# Swapping side chains on a minibinder for a bacterial cytosolic protein

Our target is a bacterial cytosolic protein, or possibly one domain of it: MMSGTHKHRKNIVNRLARIEGHVRAVKQMAQEDRDCGDLLIQLAAIRSALDNCGKLILKDHLEGCVMEAVRNSDEAVVVKLNEAIDKYIK

Our starting binder has 67 residues: DRAEKRMLIRLIFETLGDMQRYAREGDARSLIRAARRLSRLLDEYFEASQRIAAEEAAEILGIDLNN

Modelled complex:
């Protein structure tokens, strides 16, 4: 986690910034009375981008949890990871 | 595709259970191997989930165009 923290965090922030801009663009399309089908296409793309961001966060969290569990021979970190995945994957 | 998603969910939680056991037992090698498997399962899960979402969007757009 420590060696990759800035890289992973910067990548996540950059992805969220692109999503934020995309949401802003769709808001403008709605204000201009663009076709509903066009809006739905854009919303589907935004949802996909959010899922990709969530996947990166989960994989980063998994990496950190494994390193901690190995170091401490402690299942508690894996139990918390299980709980996080259970809440997000449905 | 929905059956695949359900299978992947099951495999993900089975792998997490294995990881809990390996961590408790101090079996670092098995824990690391299980974590790599979980990472691959997560990739497959999100890919399947995105395919299902794309199929649902296509159905909605087809319904809107037919109205």
């Amino acid at each position: 986690m420590m060696s990759g923290t800035h890289k992973h965090r910067k990548n996540i922030v950059n992805r969220l910034a692109r999503i934020e801009g995309h949401v802003r663009a769709v808001k403008q399309m709605a204000q201009e009375d663009r076709d509903c089908g066009d809006l739905l296409i854009q919303l589907a793309a935004i949802r996909s981008a959010l899922d990709n961001c969530g996947k990166l966060i989960l994989k980063d969290h998994l990496e950190g949890c494994v390193m901690e569990a190995v170091r401490n021979s402690d299942e508690a970190v894996v139990v918390k990871l299980n709980e996080a995945i259970d809440k997000y994957i449905k | 595709d929905r059956a695949e998603k359900r299978m992947l969910i099951r495999l993900i939680f089975e792998t997490l259970g294995d990881m809990q056991r390996y961590a408790r037992e101090g079996d670092a090698r098995s824990l690391i191997r299980a974590a790599r498997r979980l990472s691959r399962l997560l990739d497959e899960y999100f890919e399947a989930s995105q395919r299902i979402a794309a199929e649902e969007a296509a159905e909605i757009l087809g319904i809107d165009l037919n109205n």

The binder lays two helices across a mostly helical site. There the target offers hydrophobic side chains such as L58, L62, V66, L81 and I85, along with charged ones: R47, D51, K55, K59 and E75. The structures and binding outcomes we will discuss all come from computation, not measurement.

Each variant is built on the best design so far, the current lead, and compared with it. At first, that is the starting binder. Swaps always refer to binder positions.

## L16T/S39V

We begin with L16T/S39V, which is predicted to diminish binding. Binder L16 rests against target L81, N82 and I85, whereas threonine reaches only N82, and nearby binder F13 loses target I85 too. The new V39 settles against target L62. The lost hydrophobic contact probably outweighs that gain, though we cannot separate the swaps.

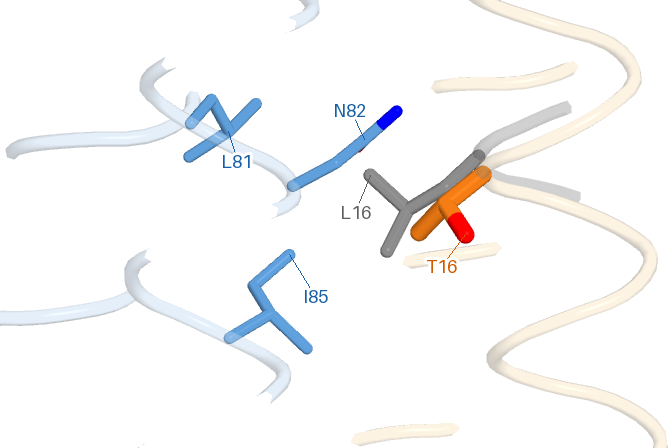
L16T, with the old side chain in gray, the new one in orange, and target L81, N82 and I85 in blue. In every panel, a dashed line is a polar contact in that particular model; the text goes by what most predictions agree on, which may be fewer bonds.

## L16R/F46Q

L16R/F46Q is inferior by the score. The arginine forms a salt bridge with target D86 but gives up L81. Binder F46 lies against target D51, K55, L58 and Y88; glutamine hydrogen-bonds to N52 and K55 and leaves L58 and Y88 behind. New polar contacts seem to be poor payment for hydrophobic ones here.

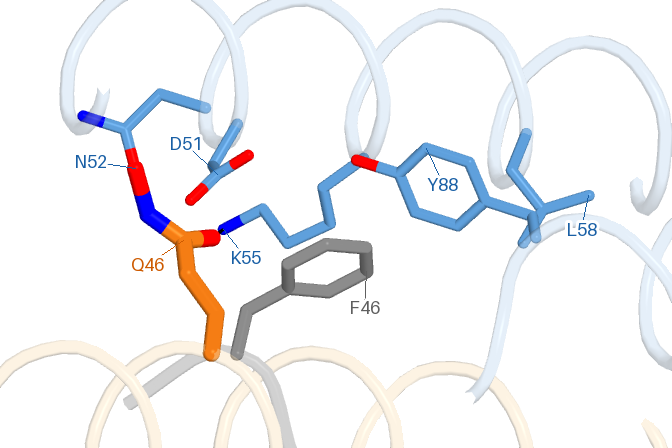
F46Q among target D51, N52, K55, L58 and Y88.

## A53D

With A53D alone, predicted affinity hardly moves. Alanine only grazes target R47, while aspartate makes a salt bridge with it. But the aspartate also sits near the negative target D51, so attraction and repulsion may cancel.

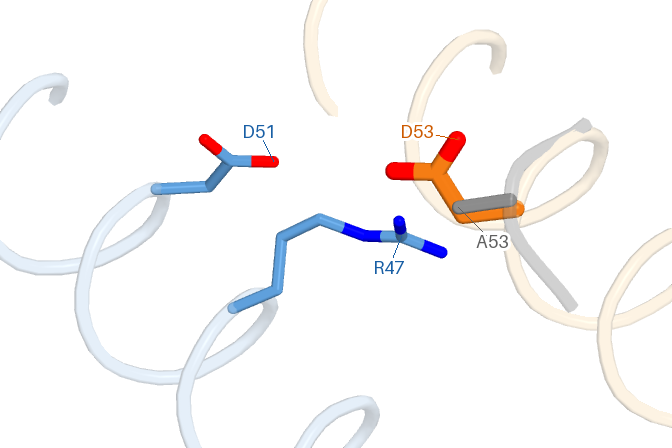
A53D beside target R47 and D51.

## A53Y

At the same position, A53Y scores level with the current lead. Tyrosine spreads over target R47, S48 and D51 and hydrogen-bonds to D51. Notice that added contact need not bring a better prediction. We stay with the starting binder.

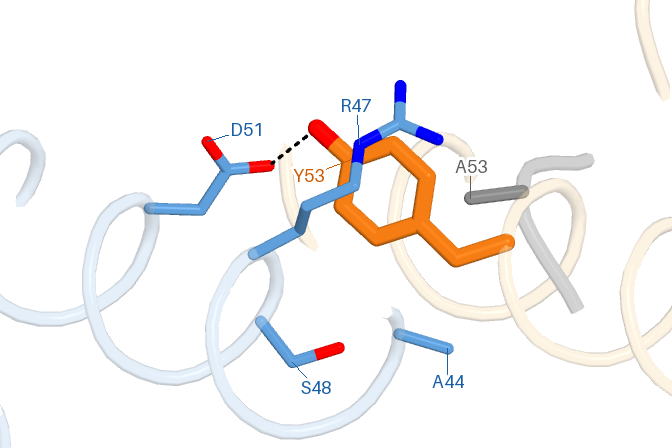
A53Y with target A44, R47, S48 and D51.

## L8A/S49K

L8A/S49K is predicted to boost binding. Position 8 has no lasting contact with the target before or after. Serine 49 has none either, but lysine reaches target D51 and forms a salt bridge. That pairing is the likelier explanation, although the swaps arrive together. Both go forward in the current lead.

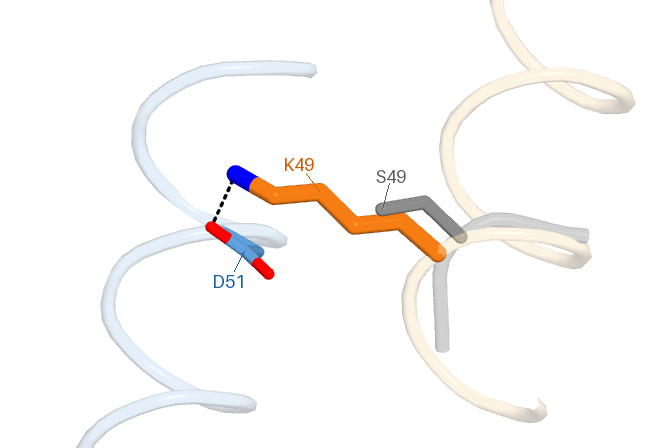
S49K next to target D51.

## M19V/L42E

With M19V/L42E, predicted affinity decreases sharply. Binder M19 and L42 lightly brush a largely hydrophobic surface that includes target L58, L62 and V66. The variant cannot be placed reliably on the target, so we have no new contacts to read. Burying a glutamate could be costly, as could shortening the methionine.

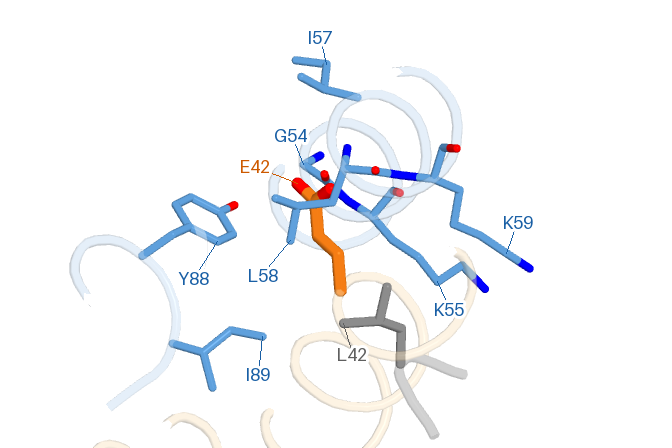
L42E laid onto the earlier design's pose, near target K55, L58, K59 and I89.

## D43W/A53W

Next comes D43W/A53W, far inferior by the score. Binder D43 forms salt bridges with target K55 and K59, while tryptophan merely leans on K55. The other tryptophan covers target R47 and D51. Since position 53 tolerates the bulky tyrosine, suspicion falls mainly on the loss of D43.

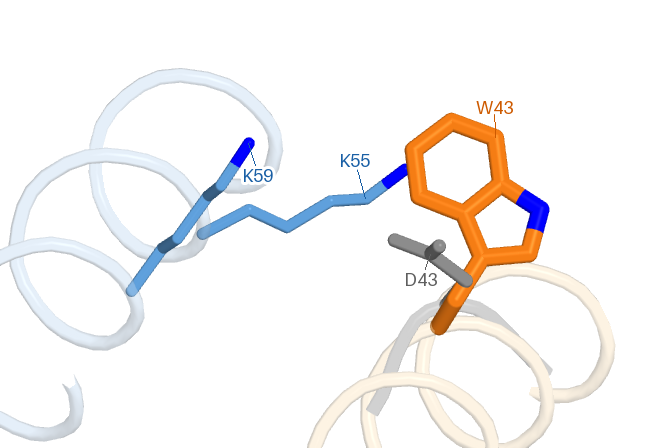
D43W facing target K55 and K59.

## R2Y/L65F

R2Y/L65F leaves predicted binding about where it is. Position 2, on the first helix, and position 65, in the tail, make no sustained target contact with either side chain, which fits the result. Neither swap is kept.

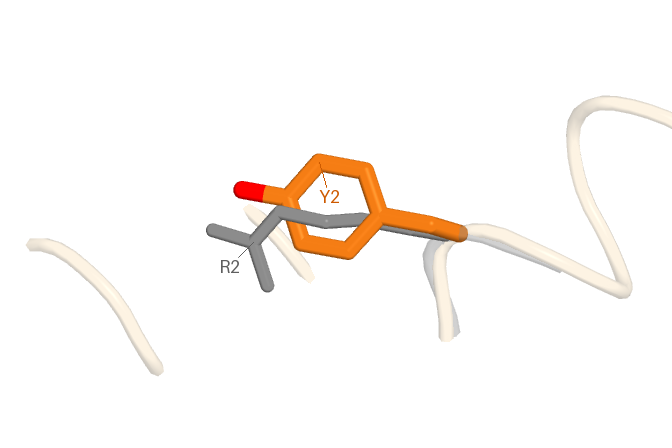
R2Y, with no target residue close enough to draw.

## R24E/F46W

R24E/F46W is predicted to diminish binding greatly. Binder R24 pairs with target E75, and glutamate turns that salt bridge into a meeting of like charges. At 46, tryptophan touches target D51, N52 and K55 but loses L58 and Y88. Either change could account for the drop.

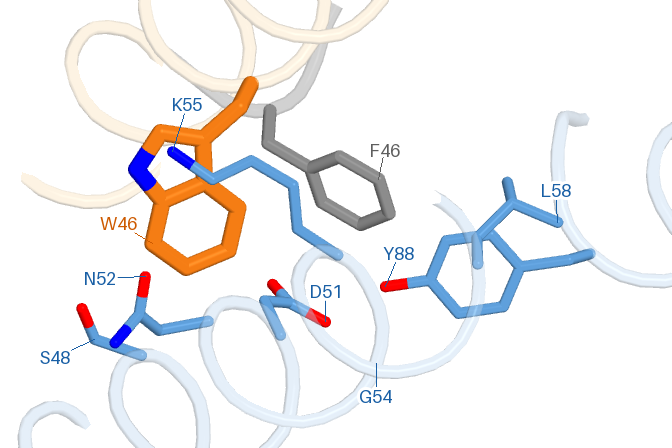
F46W amid target D51, N52, K55, L58 and Y88.

## A28I/D43E

For A28I/D43E, predicted affinity decreases. Isoleucine still meets target V70, and glutamate still bridges to target K55 and K59, although binder A35 loses target V66. The larger side chains may nudge the second helix out of place, but the contacts offer no clear explanation.

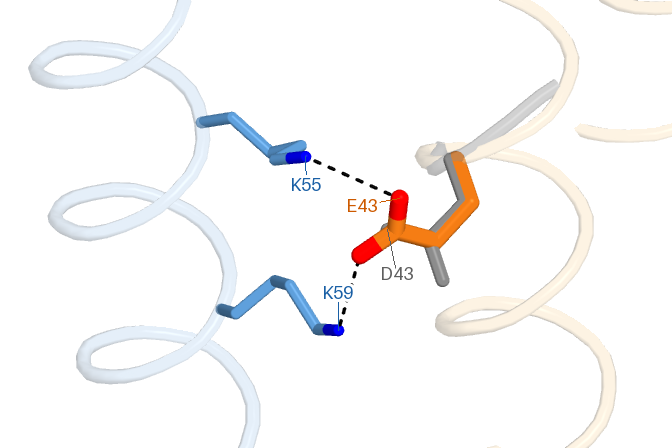
D43E alongside target K55 and K59.

## Q20V/L42I

Q20V/L42I roughly ties with the current lead. Valine keeps glutamine's contacts with target V78 and V79 and adds E75. Isoleucine presses against target L58 and K59, while neighbouring binder F46 loses L58. Gains and losses may balance, and we leave both swaps behind.

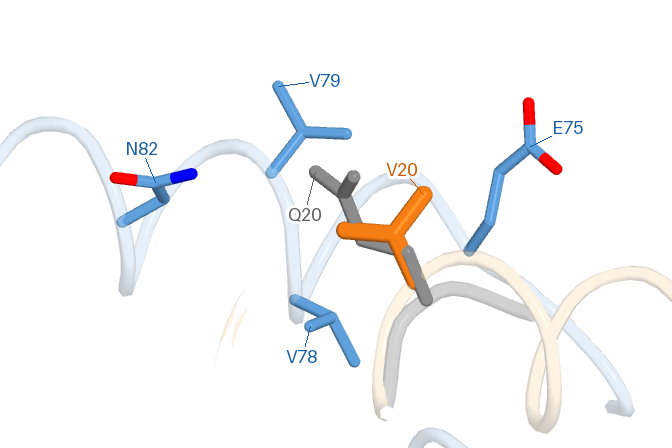
Q20V near target E75, V78, V79 and N82.

## A53D on the L8A/S49K background

Now A53D returns, and it is superior by the score. As before, aspartate bridges to target R47 and lies near target D51; binder L61 also picks up target L40. Why the difference? The binder now has K49 one helical turn away, and its positive charge may ease the repulsion between the aspartates. A53D joins the current lead.

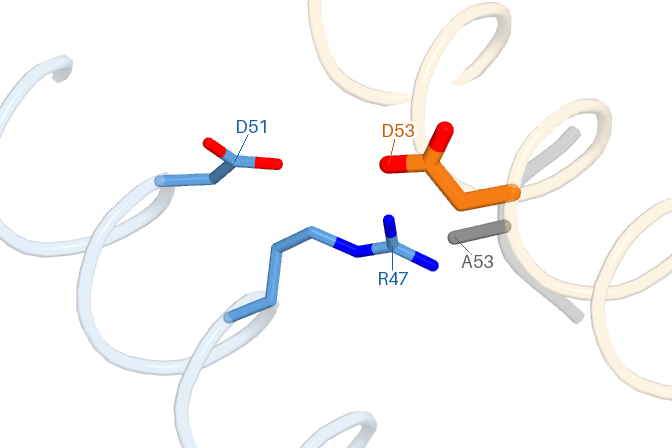
A53D with target R47 and D51.

## Q20K/Q50E

Q20K/Q50E makes no clear difference to predicted affinity. Lysine holds on to target V78 and V79 and adds N82, without forming a salt bridge. Glutamate loses the hydrogen bonds that binder Q50 makes to target S48 and N52. The effects could both be small, or they could offset each other.

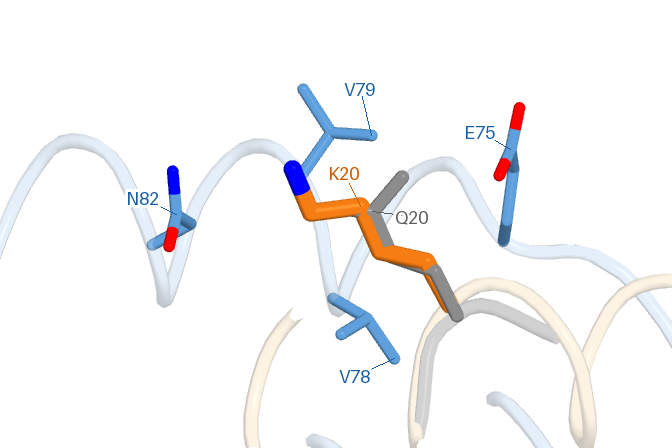
Q20K beside target E75, V78, V79 and N82.

## D43L/F46W

By the score, D43L/F46W is greatly inferior, and no trustworthy bound arrangement emerges. Leucine cannot replace the salt bridges to target K55 and K59, and tryptophan may fit poorly where phenylalanine meets target L58, Y88 and I89. Both positions figure in earlier steep drops, though always with another swap.

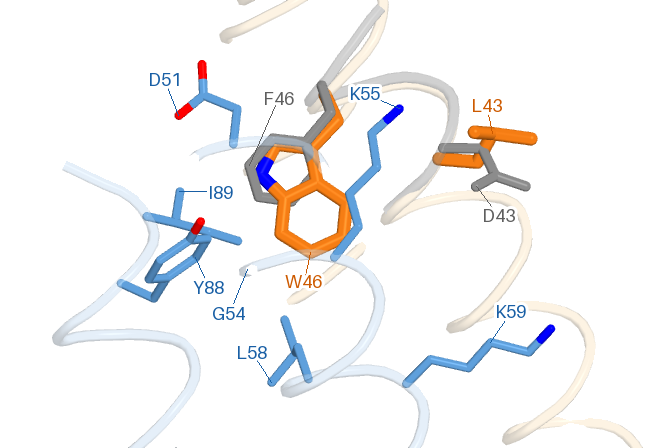
F46W and D43L with target D51, K55, L58, K59, Y88 and I89.

## K49E

The single swap K49E is predicted to diminish binding. The salt bridge to target D51 disappears, and glutamate scarcely reaches that residue. Binder L42, F46 and Q50 lose contacts along the same helix. With the swap isolated, we have firmer grounds to infer that a positive charge suits position 49.

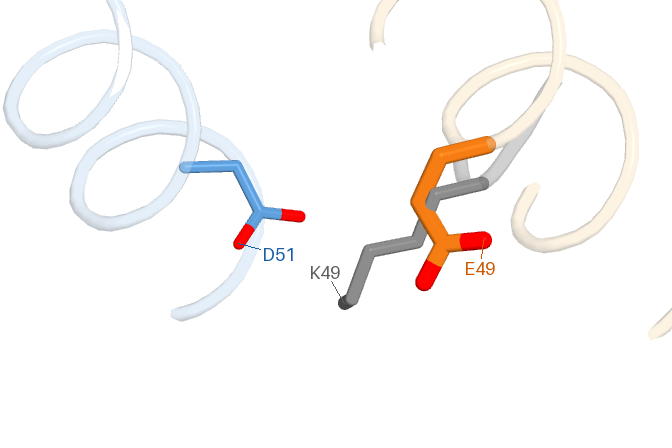
K49E opposite target D51.

## K5R

With K5R, predicted affinity holds steady. Lysine only skims target K90, and arginine finds no regular partner. This edge of the interface seems indifferent to the exchange, and the current lead keeps K5.

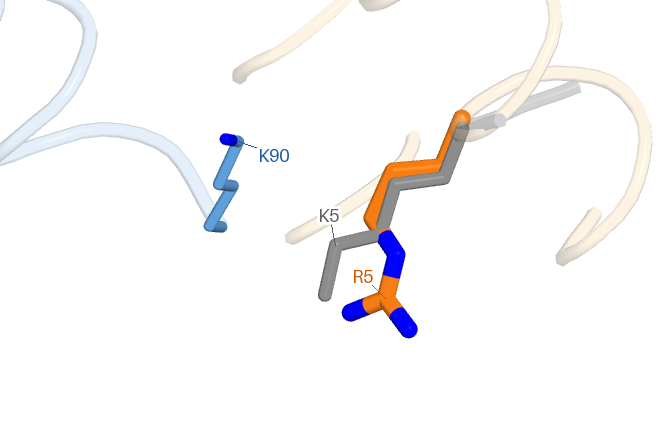
K5R near target K90.

## Q20R/A57L

Take Q20R/A57L: predicted affinity increases. Arginine still lies along target V78 and V79, and it adds a salt bridge to E75 that lysine does not make. Leucine reaches target L40, where alanine has no stable contact. Elsewhere, binder M19 gains target L62 and binder L61 lets go of target L40. Either swap could be responsible, and both enter the current lead.

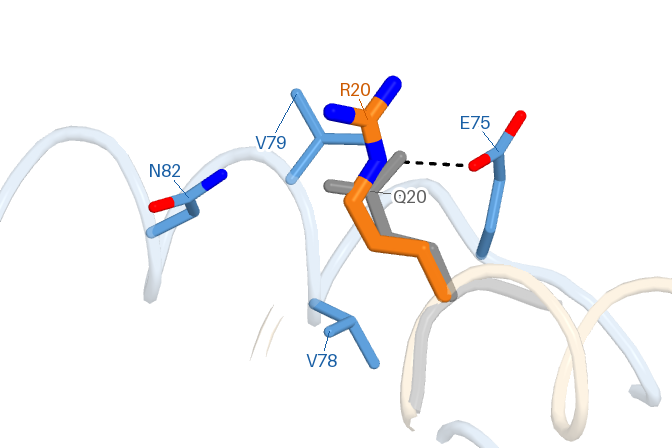
Q20R with target E75, V78, V79 and N82.

## L16F/L57V

L16F/L57V proves inferior by the score. Phenylalanine keeps leucine's partners, target L81, N82 and I85, yet binder F13 loses target I85 and binder M19 loses target L62. Perhaps the ring crowds its neighbours. The shorter valine touches target A44 instead of L40, which may also contribute.

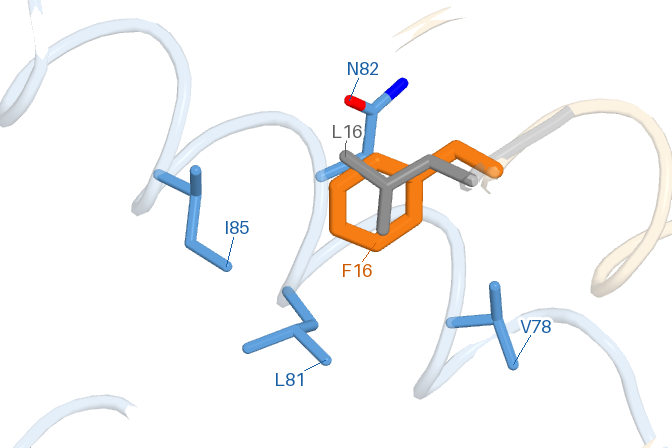
L16F against target V78, L81, N82 and I85.

## L8A/Q20R/S49K/A53D/A57L

The best design overall carries these five swaps and is far superior to the start by the score: DRAEKRMAIRLIFETLGDMRRYAREGDARSLIRAARRLSRLLDEYFEAKQRIDAEELAEILGIDLNN

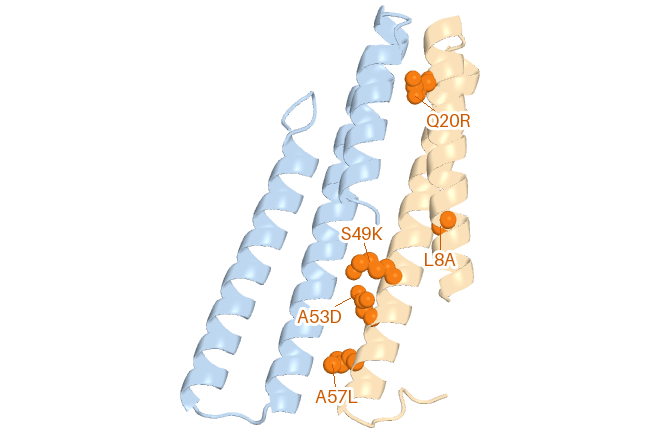
The whole final complex, with the target in pale blue, the binder in pale orange, and side chains that differ from the start as orange spheres.

So what does this target want? The predictions favor a hydrophobic centre with well-matched side chains: binder L16 against target L81 and I85, binder M19 and L42 against target L62 and L58, and binder F46 against target L58 and Y88. Leucine at 57 extends that contact to target L40.

Around the centre, they favor complementary charges: arginines at 20 and 24 for target E75, aspartate at 43 for target K55 and K59, and lysine at 49 for target D51. Aspartate at 53 pairs with target R47, but its predicted benefit appears only once L8A/S49K is present.

They disfavor variants that put polar side chains into the centre, enlarge positions 16 or 46, replace D43, or reverse the charge at 24 or 49. Most of these lessons come from paired swaps, so we should trust the overall pattern, snug hydrophobic packing bordered by matched charges, more than the verdict on any single position.